Researcher: The starting design is a nanobody with this sequence: QWQLVESGGGLVQAGGSLRLSCTASGFTFSTLQMGWYRQTAGNEREWVALITIRGNTFYADSVKGRFTISRDNAKNTVYLQMNSLKPEDTAVYYCTAYDPKLSDDDNGYWGQGTPVTVSS

Its target is a bacterial DUF5615 domain-containing protein: MNRILMDQGLPRGAVRNLSEEGWDVVHTGGIGLSRASDREIINYARQENRIIITLDADFHAILAVENAQTPSVVRIRQEGLKADKLADLIKKIWPRIQAQLETGALVTVTEQSIRVRNIPLMDPD

Computed backbone of the complex, before any changes:
């Protein structure tokens, strides 16, 4: 169901792990965006209807400044996750956040918590 | 065996236009995400533009509004129309192809490049 884009900072092995279980996931390096800026990646994800998974705070910041409605972004704030552990984490949290991701959300995941903010963050005029 | 062959490069004055072409063989072209990168001497390759299998187009900020990528699946060809060229557009331009279903490989396929020089 959900279409996912993992940015350059995440291990490529997680993409393979999730794809083997039927997830629709791509990595920036596998689609020619390994050197694209965060704004360019956001534009791609928006038009291709993909949820971004990243380690980087900059995606949330850009979407907040734009007061954007899409794309949804999941920021992982756990260090040192190898491909299999990252894929396991994503599979574990997804049922809890999937509905909000489908309607637009900025999600932050730490070892202790999942924080969800619906987007747009401010009502449009 | 696959092949990506660029053409259309050359010397042009600032403000001018060029159209680059890249013809693919040995692929199922309609399933490829096609793109262009460029490289100046001594620097890493820079993404320029990308066109998806659905025809959606994306551009680096430095070229947005001046460059247009398009594809003709009947001819197995991707194009880059470059307008309002500036000296900083001088580079070797590489055609690139990516199969999104091969998600564990980020290398993609690259042509040999076509040089573009924009004189002031």

How does the nanobody sit?

Modeller: All structures and binding effects here are computed, not measured. Numbering is sequential along each chain, with no antibody scheme.

The binder's Gln33, Tyr37, Trp47, Leu50 and Tyr98 gather around the target stretch from Gly30 to Ala36, while its framework Glu44 pairs with target Arg35. CDR2 lies along the target helix carrying Tyr44, Gln47 and Glu48. In CDR3, Asp104 and Asp106 form salt bridges with target Arg16 and Arg12, respectively. Each variant is built on the best binder so far, the template, and compared with it.

Researcher: Does p.Thr52Val/p.Tyr98Asn/p.Asp104Asn make it bind better?

Modeller: No, it is predicted to bind worse, with no reliable pose. In the template, Thr52 grazes target Tyr44 and Glu48, Tyr98 covers target Gly30 through Gly32, and Asp104 pairs with target Arg16. Losing the ring or the charge could matter, but the swaps cannot be separated.

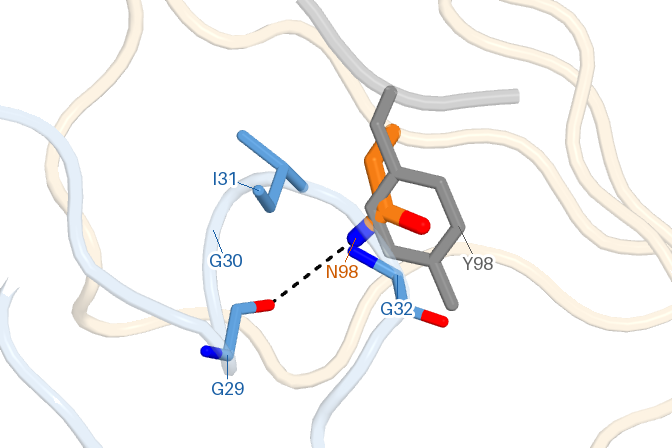
The p.Tyr98Asn swap beside target Gly29 through Gly32, with the old side chain gray, the new one orange and target residues blue. Here and below, any dashes link polar atoms that lie close in one sampled model; a bond that most other predictions lack is treated as absent in the text.

Researcher: Can p.Leu50Phe/p.Phe58Leu out-bind the template?

Modeller: No, it falls short in the prediction, and its placement is uncertain. Leu50 normally rests against target Leu33 and Tyr44, and Phe58 against target Asn43, Tyr44 and Gln47. Both CDR2 positions stay hydrophobic, which suggests shape matters too.

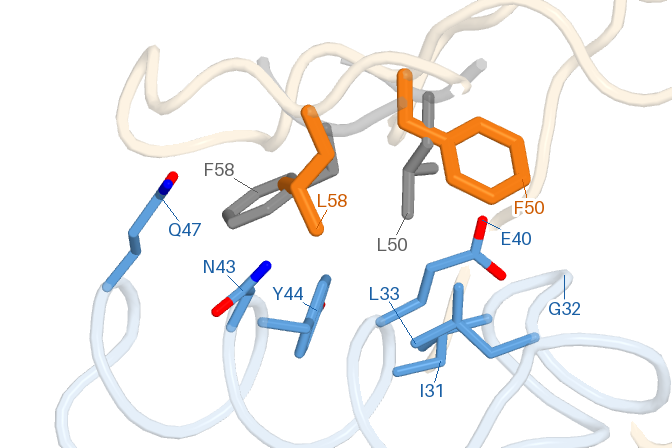
The p.Leu50Phe/p.Phe58Leu swaps near target Leu33, Asn43, Tyr44 and Gln47.

Researcher: What does p.Thr52Val/p.Phe58Arg do to the interaction?

Modeller: It greatly loosens the modelled interaction, leaving no dependable pose. Valine removes Thr52's hydroxyl near target Glu48, and arginine puts a flexible, charged group where Phe58 lines the target helix. Either could be responsible.

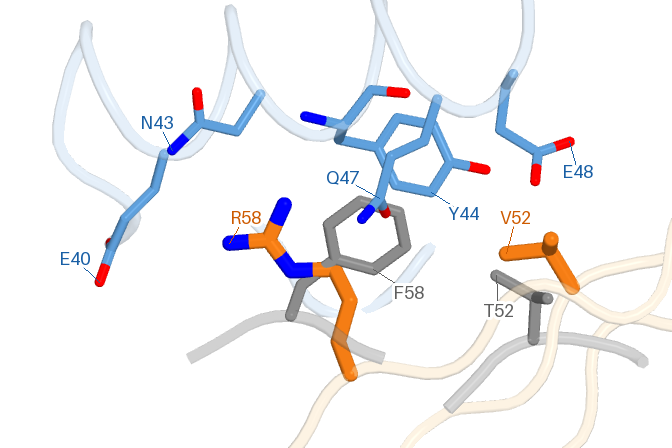
The p.Thr52Val/p.Phe58Arg swaps beside target Asn43, Tyr44, Gln47 and Glu48.

Researcher: Weaker or stronger with p.Gln33Trp?

Modeller: Much weaker, as computed. Gln33, in CDR1, hydrogen-bonds to the target's Ile31 backbone and Tyr44. Tryptophan is probably too bulky there, though the variant has no clear pose to inspect.

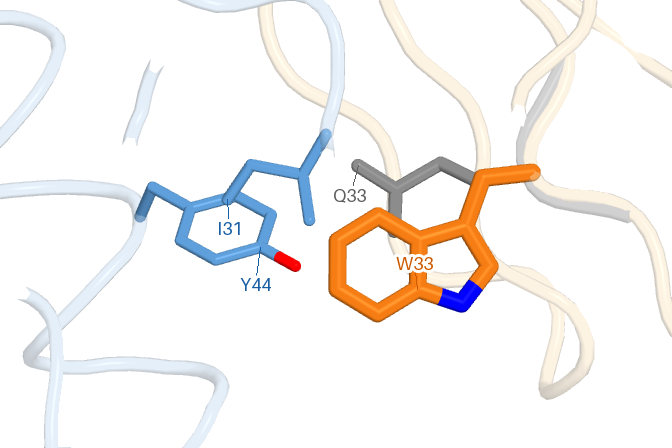
The p.Gln33Trp variant laid onto the template's pose, beside target Ile31 and Tyr44.

Researcher: Is p.Leu50Tyr harmful or helpful to the complex?

Modeller: Very harmful in the prediction, which cannot place the binder reliably. Leucine's spot against target Leu33 and Tyr44 may lack room for a ring with a polar tip.

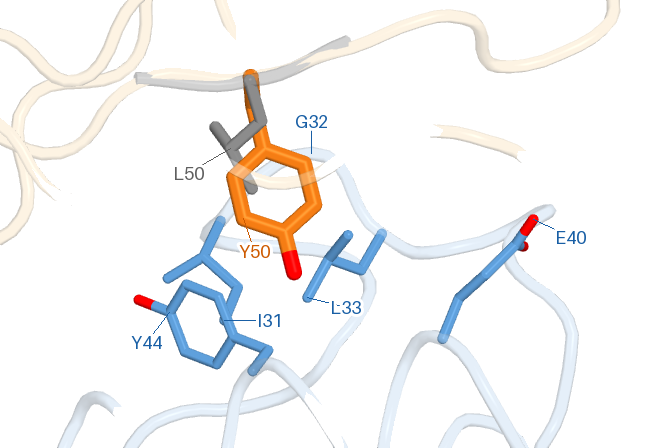
The p.Leu50Tyr variant overlaid on the template's pose, near target Leu33 and Tyr44.

Researcher: Would p.Phe58Thr/p.Asp104Glu/p.Asp106Glu help or hurt?

Modeller: It is expected to hurt badly, and no firm pose emerges. Threonine offers the target helix less surface than Phe58. The glutamates keep their charge, but their extra length might misalign the bridges to target Arg16 and Arg12.

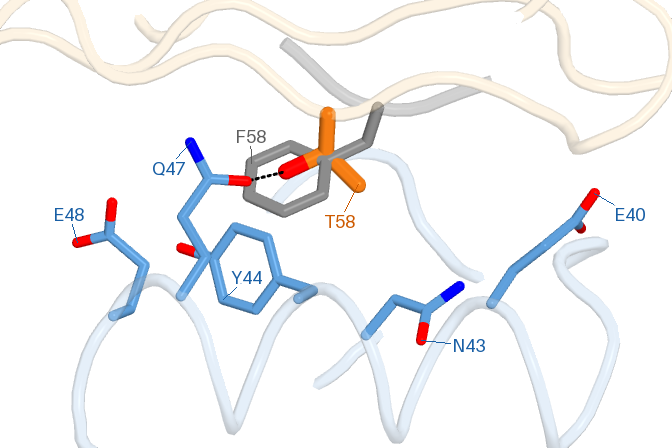
The p.Phe58Thr swap beside target Asn43, Tyr44 and Gln47.

Researcher: Does p.Leu50Trp improve binding?

Modeller: No, predicted binding drops sharply, and the pose is unresolved. With tyrosine also losing alone, and phenylalanine in combination, the space by target Leu33 and Tyr44 seems better suited to leucine than to aromatics.

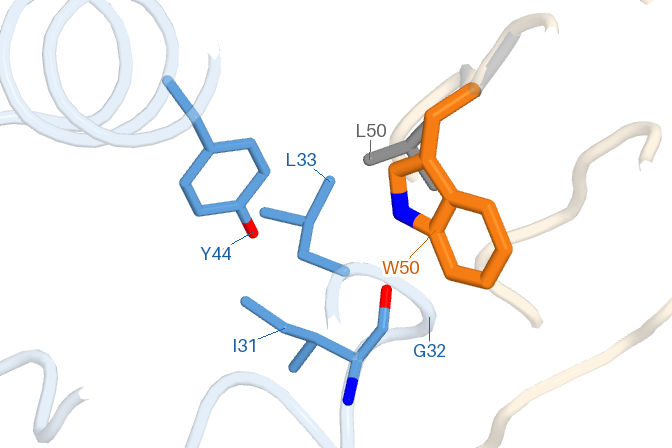
The p.Leu50Trp variant laid onto the template's pose, near target Ile31, Gly32, Leu33 and Tyr44.

Researcher: Can p.Thr52Tyr out-bind the template?

Modeller: No, it is predicted to fall far short, without a trustworthy pose. Thr52 only brushes target Tyr44 and Glu48, but light contact need not mean spare room, and tyrosine probably crowds the helix.

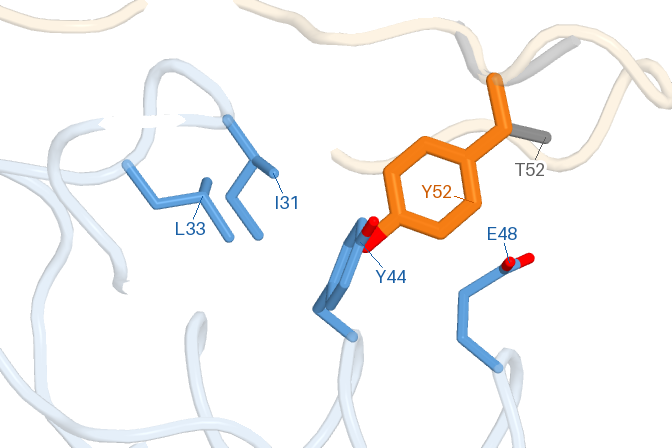
The p.Thr52Tyr variant overlaid on the template's pose, beside target Tyr44 and Glu48.

Researcher: What does p.Phe58Ile/p.Asp106Tyr do to the interaction?

Modeller: Nothing notable; the modelled interaction holds, and the template stays. Ile58 still lies against target Asn43, Tyr44 and Gln47, while Tyr106 gives up the salt bridge to target Arg12. New hydrogen bonds, from binder Thr52 to target Glu48 and binder Asn56 to the target's Gln47 backbone, may compensate.

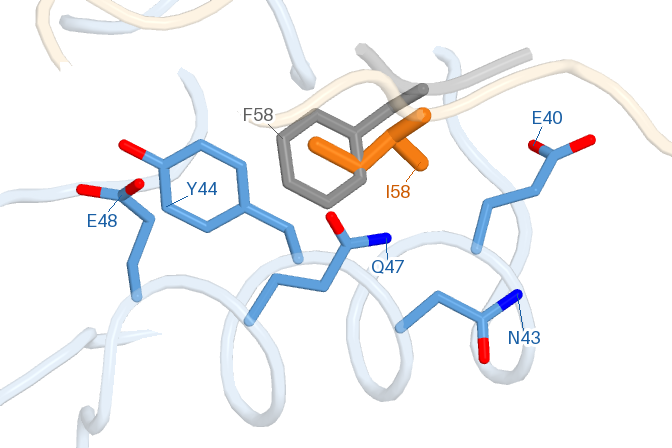
The p.Phe58Ile swap beside target Asn43, Tyr44 and Gln47.

Researcher: Weaker or stronger with p.Thr52Ser?

Modeller: Stronger in the prediction, so this becomes the template. Where threonine only skims target Glu48, serine hydrogen-bonds to it, and binder Asn56 gains a bond to the target's Gln47 backbone. Dropping the methyl may let CDR2 settle better, although binder Tyr37 and Leu50 lose their packing against target Arg35 and Tyr44, respectively.

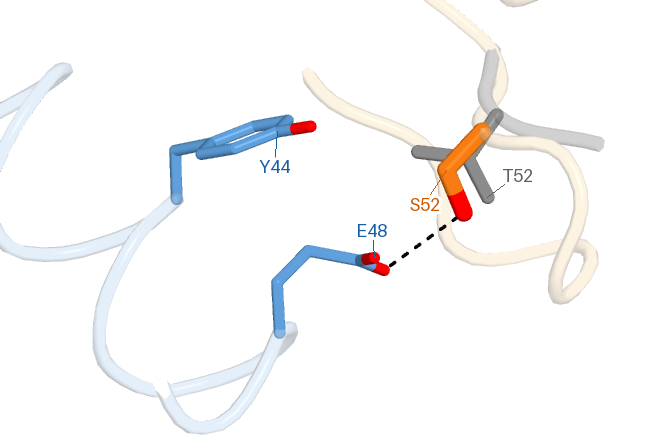
The p.Thr52Ser swap beside target Tyr44 and Glu48.

Researcher: Is p.Ser52Tyr/p.Arg54Gly/p.Asp104Glu harmful or helpful?

Modeller: Very harmful, as modelled, with no settled pose. Glycine removes a positive charge near target Arg3, and glutamate lengthens the partner of target Arg16. Tyrosine replaces the serine that bonds to target Glu48 and, given its earlier result alone, is the likeliest cause.

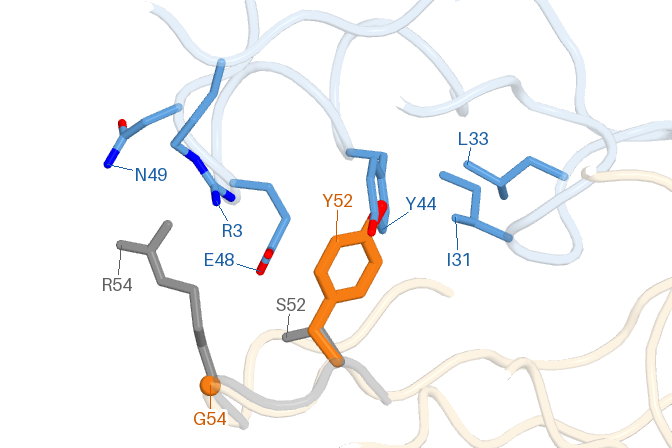
The p.Ser52Tyr/p.Arg54Gly swaps laid onto the template's pose, near target Arg3, Tyr44 and Glu48.

Researcher: Would p.Asn56Leu help or hurt?

Modeller: It is predicted to hurt greatly. Leucine still touches target Gln47 but cannot make asparagine's hydrogen bonds to that residue's backbone and to target Glu48. The side chains are similar in size, so polarity appears to be what counts.

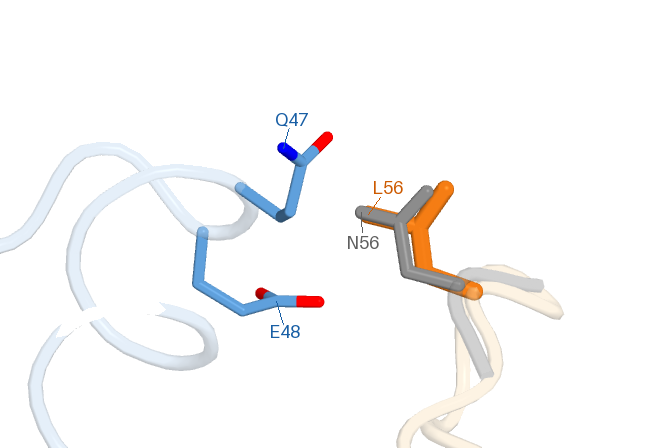
The p.Asn56Leu swap beside target Gln47 and Glu48.

Researcher: Does p.Ser52Arg/p.Asp106Glu make it bind better?

Modeller: No, computed binding is worse, and the pose changes. Arg52 leaves target Glu48 and bonds to the backbone of target Thr103, Gly104, Ile119 and Pro124. Glu106 loses target Arg12 and finds no steady partner. Arginine may not fit the original site.

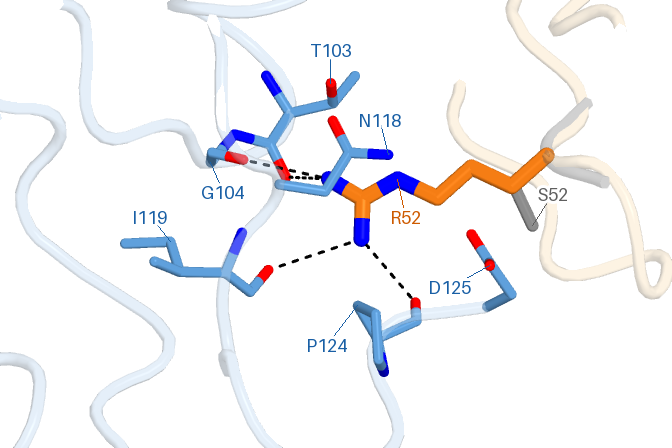
The p.Ser52Arg swap, with the old binder laid onto the new pose, near target Thr103, Gly104, Ile119 and Pro124.

Researcher: Can p.Asn56Ser/p.Tyr59Ile out-bind the template?

Modeller: No, its predicted binding falls short. Ser56 keeps the bond to target Glu48 but loses target Gln47, perhaps for lack of reach. Ile59 drops tyrosine's faint contact with target Glu40, and binder Asp106 no longer packs against target Arg12.

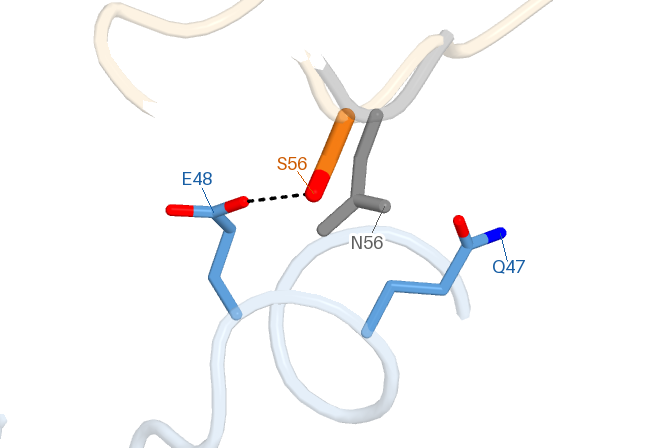
The p.Asn56Ser swap beside target Gln47 and Glu48.

Researcher: What does p.Gln33Val/p.Tyr98Met/p.Ser103Ala do to the interaction?

Modeller: It loosens it severely in the model, leaving the placement uncertain. Valine cannot reproduce Gln33's bonds to target Ile31 and Tyr44, and methionine lacks Tyr98's flat face over target Gly30 through Gly32. These seem likelier causes than losing Ser103, which only grazes target Arg12.

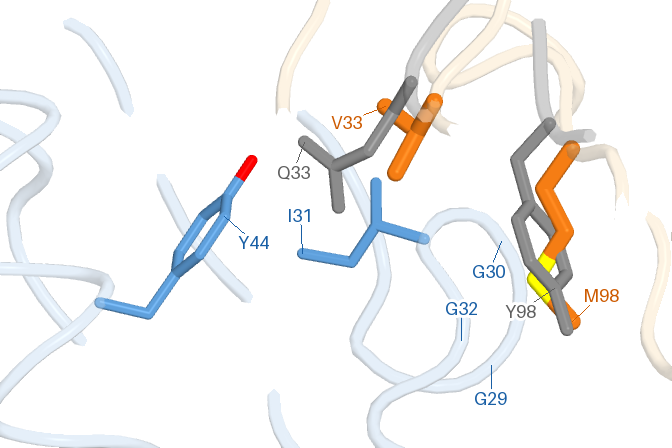
The p.Gln33Val/p.Tyr98Met swaps near target Gly29 through Gly32 and Tyr44.

Researcher: Weaker or stronger with p.Gln33His/p.Asp105Glu?

Modeller: Stronger, as computed, and both swaps join Ser52 in the template. His33 keeps the hydrogen bond to target Tyr44 and rests against target Ile31 instead of bonding to its backbone. Glu105, like the aspartate, hardly meets the target. Binder Leu50 regains target Tyr44, and binder Ser103 reaches target Val26 and the His27 backbone, while binder Pro100 leaves target Ile31. Neither swap can take sole credit.

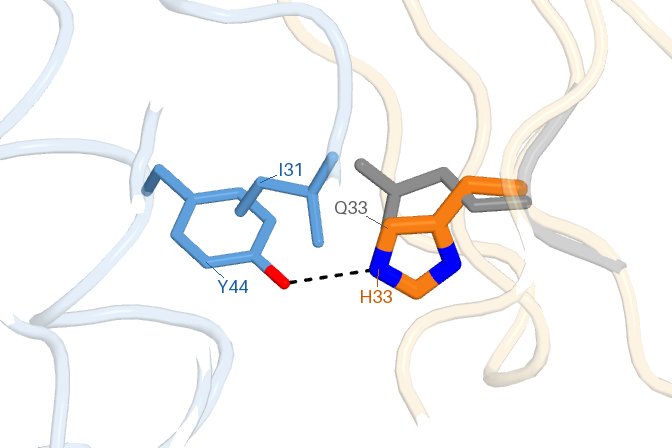
The p.Gln33His swap beside target Ile31 and Tyr44.

Researcher: Is p.Tyr59Trp/p.Tyr98Phe/p.Glu105Gln harmful or helpful?

Modeller: Helpful in the prediction, so all three carry forward. Phe98 covers target Gly30 through Gly32 as tyrosine does, suggesting the hydroxyl is dispensable. Trp59, like its predecessor, only brushes target Glu40. Position 105 goes from a glancing touch to a backbone hydrogen bond with target Arg12, and binder Arg54 now leans on target Arg3. Which swap drives the gain is unresolved.

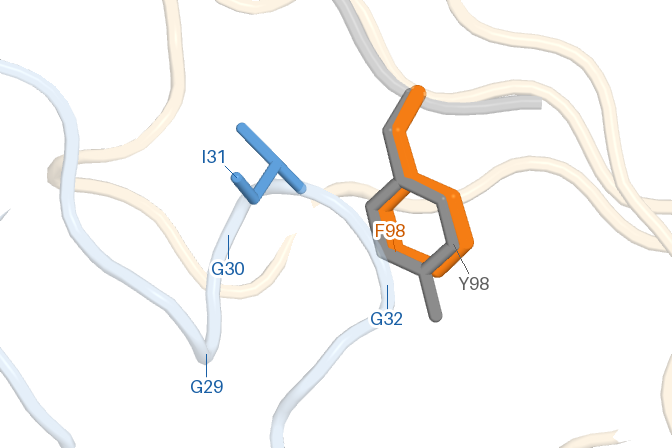
The p.Tyr98Phe swap beside target Gly29 through Gly32.

Researcher: Would p.Asp104Trp help or hurt?

Modeller: Neither, really; predicted binding is about the same, so the template stays. Tryptophan loses the salt bridge to target Arg16 but spreads across target Arg12, Val15 and Arg16, plausibly trading charge pairing for surface contact.

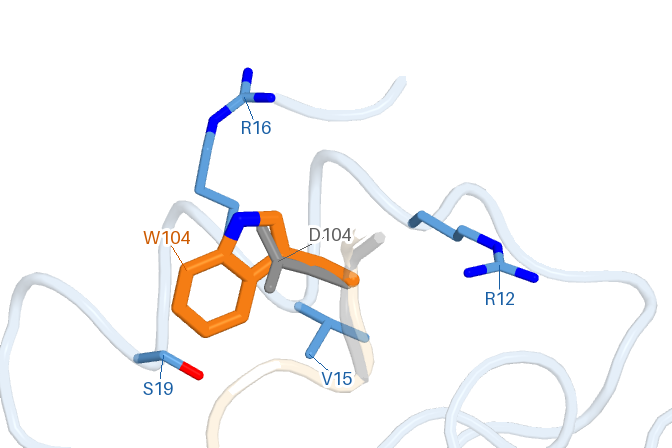
The p.Asp104Trp swap near target Arg12, Val15, Arg16 and Ser19.

Researcher: Which design is best overall?

Modeller: The one carrying p.Gln33His/p.Thr52Ser/p.Tyr59Trp/p.Tyr98Phe/p.Asp105Gln, which has a confidently modelled interface and is predicted to bind far better than the start: QWQLVESGGGLVQAGGSLRLSCTASGFTFSTLHMGWYRQTAGNEREWVALISIRGNTFWADSVKGRFTISRDNAKNTVYLQMNSLKPEDTAVYYCTAFDPKLSDQDNGYWGQGTPVTVSS

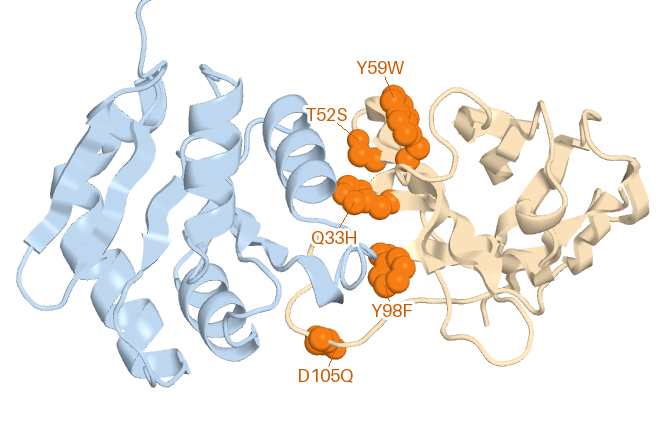
The whole final complex, with the target pale blue, the binder pale orange and side chains that differ from the start as orange spheres.

Researcher: What does this target want from a binder?

Modeller: Along the target's Tyr44 to Glu48 helix, the predictions favor a small hydrogen-bonding serine at binder position 52, asparagine at 56 and a hydrophobic side chain at 58, either phenylalanine or possibly isoleucine. Around target Gly30 to Leu33, they favor leucine at binder position 50, an aromatic ring at 98, and a medium-sized polar residue such as histidine at 33 that also bonds to target Tyr44. The binder's framework Tyr37, Glu44 and Trp47 contribute contacts too, but are untested.

Near the target's Arg12 and Arg16, CDR3 looks more tolerant, since variants lacking either salt bridge can tie. The clearest things to avoid, on these predictions, are large aromatics at binder positions 50 and 52, tryptophan at 33, and a nonpolar replacement such as leucine at 56.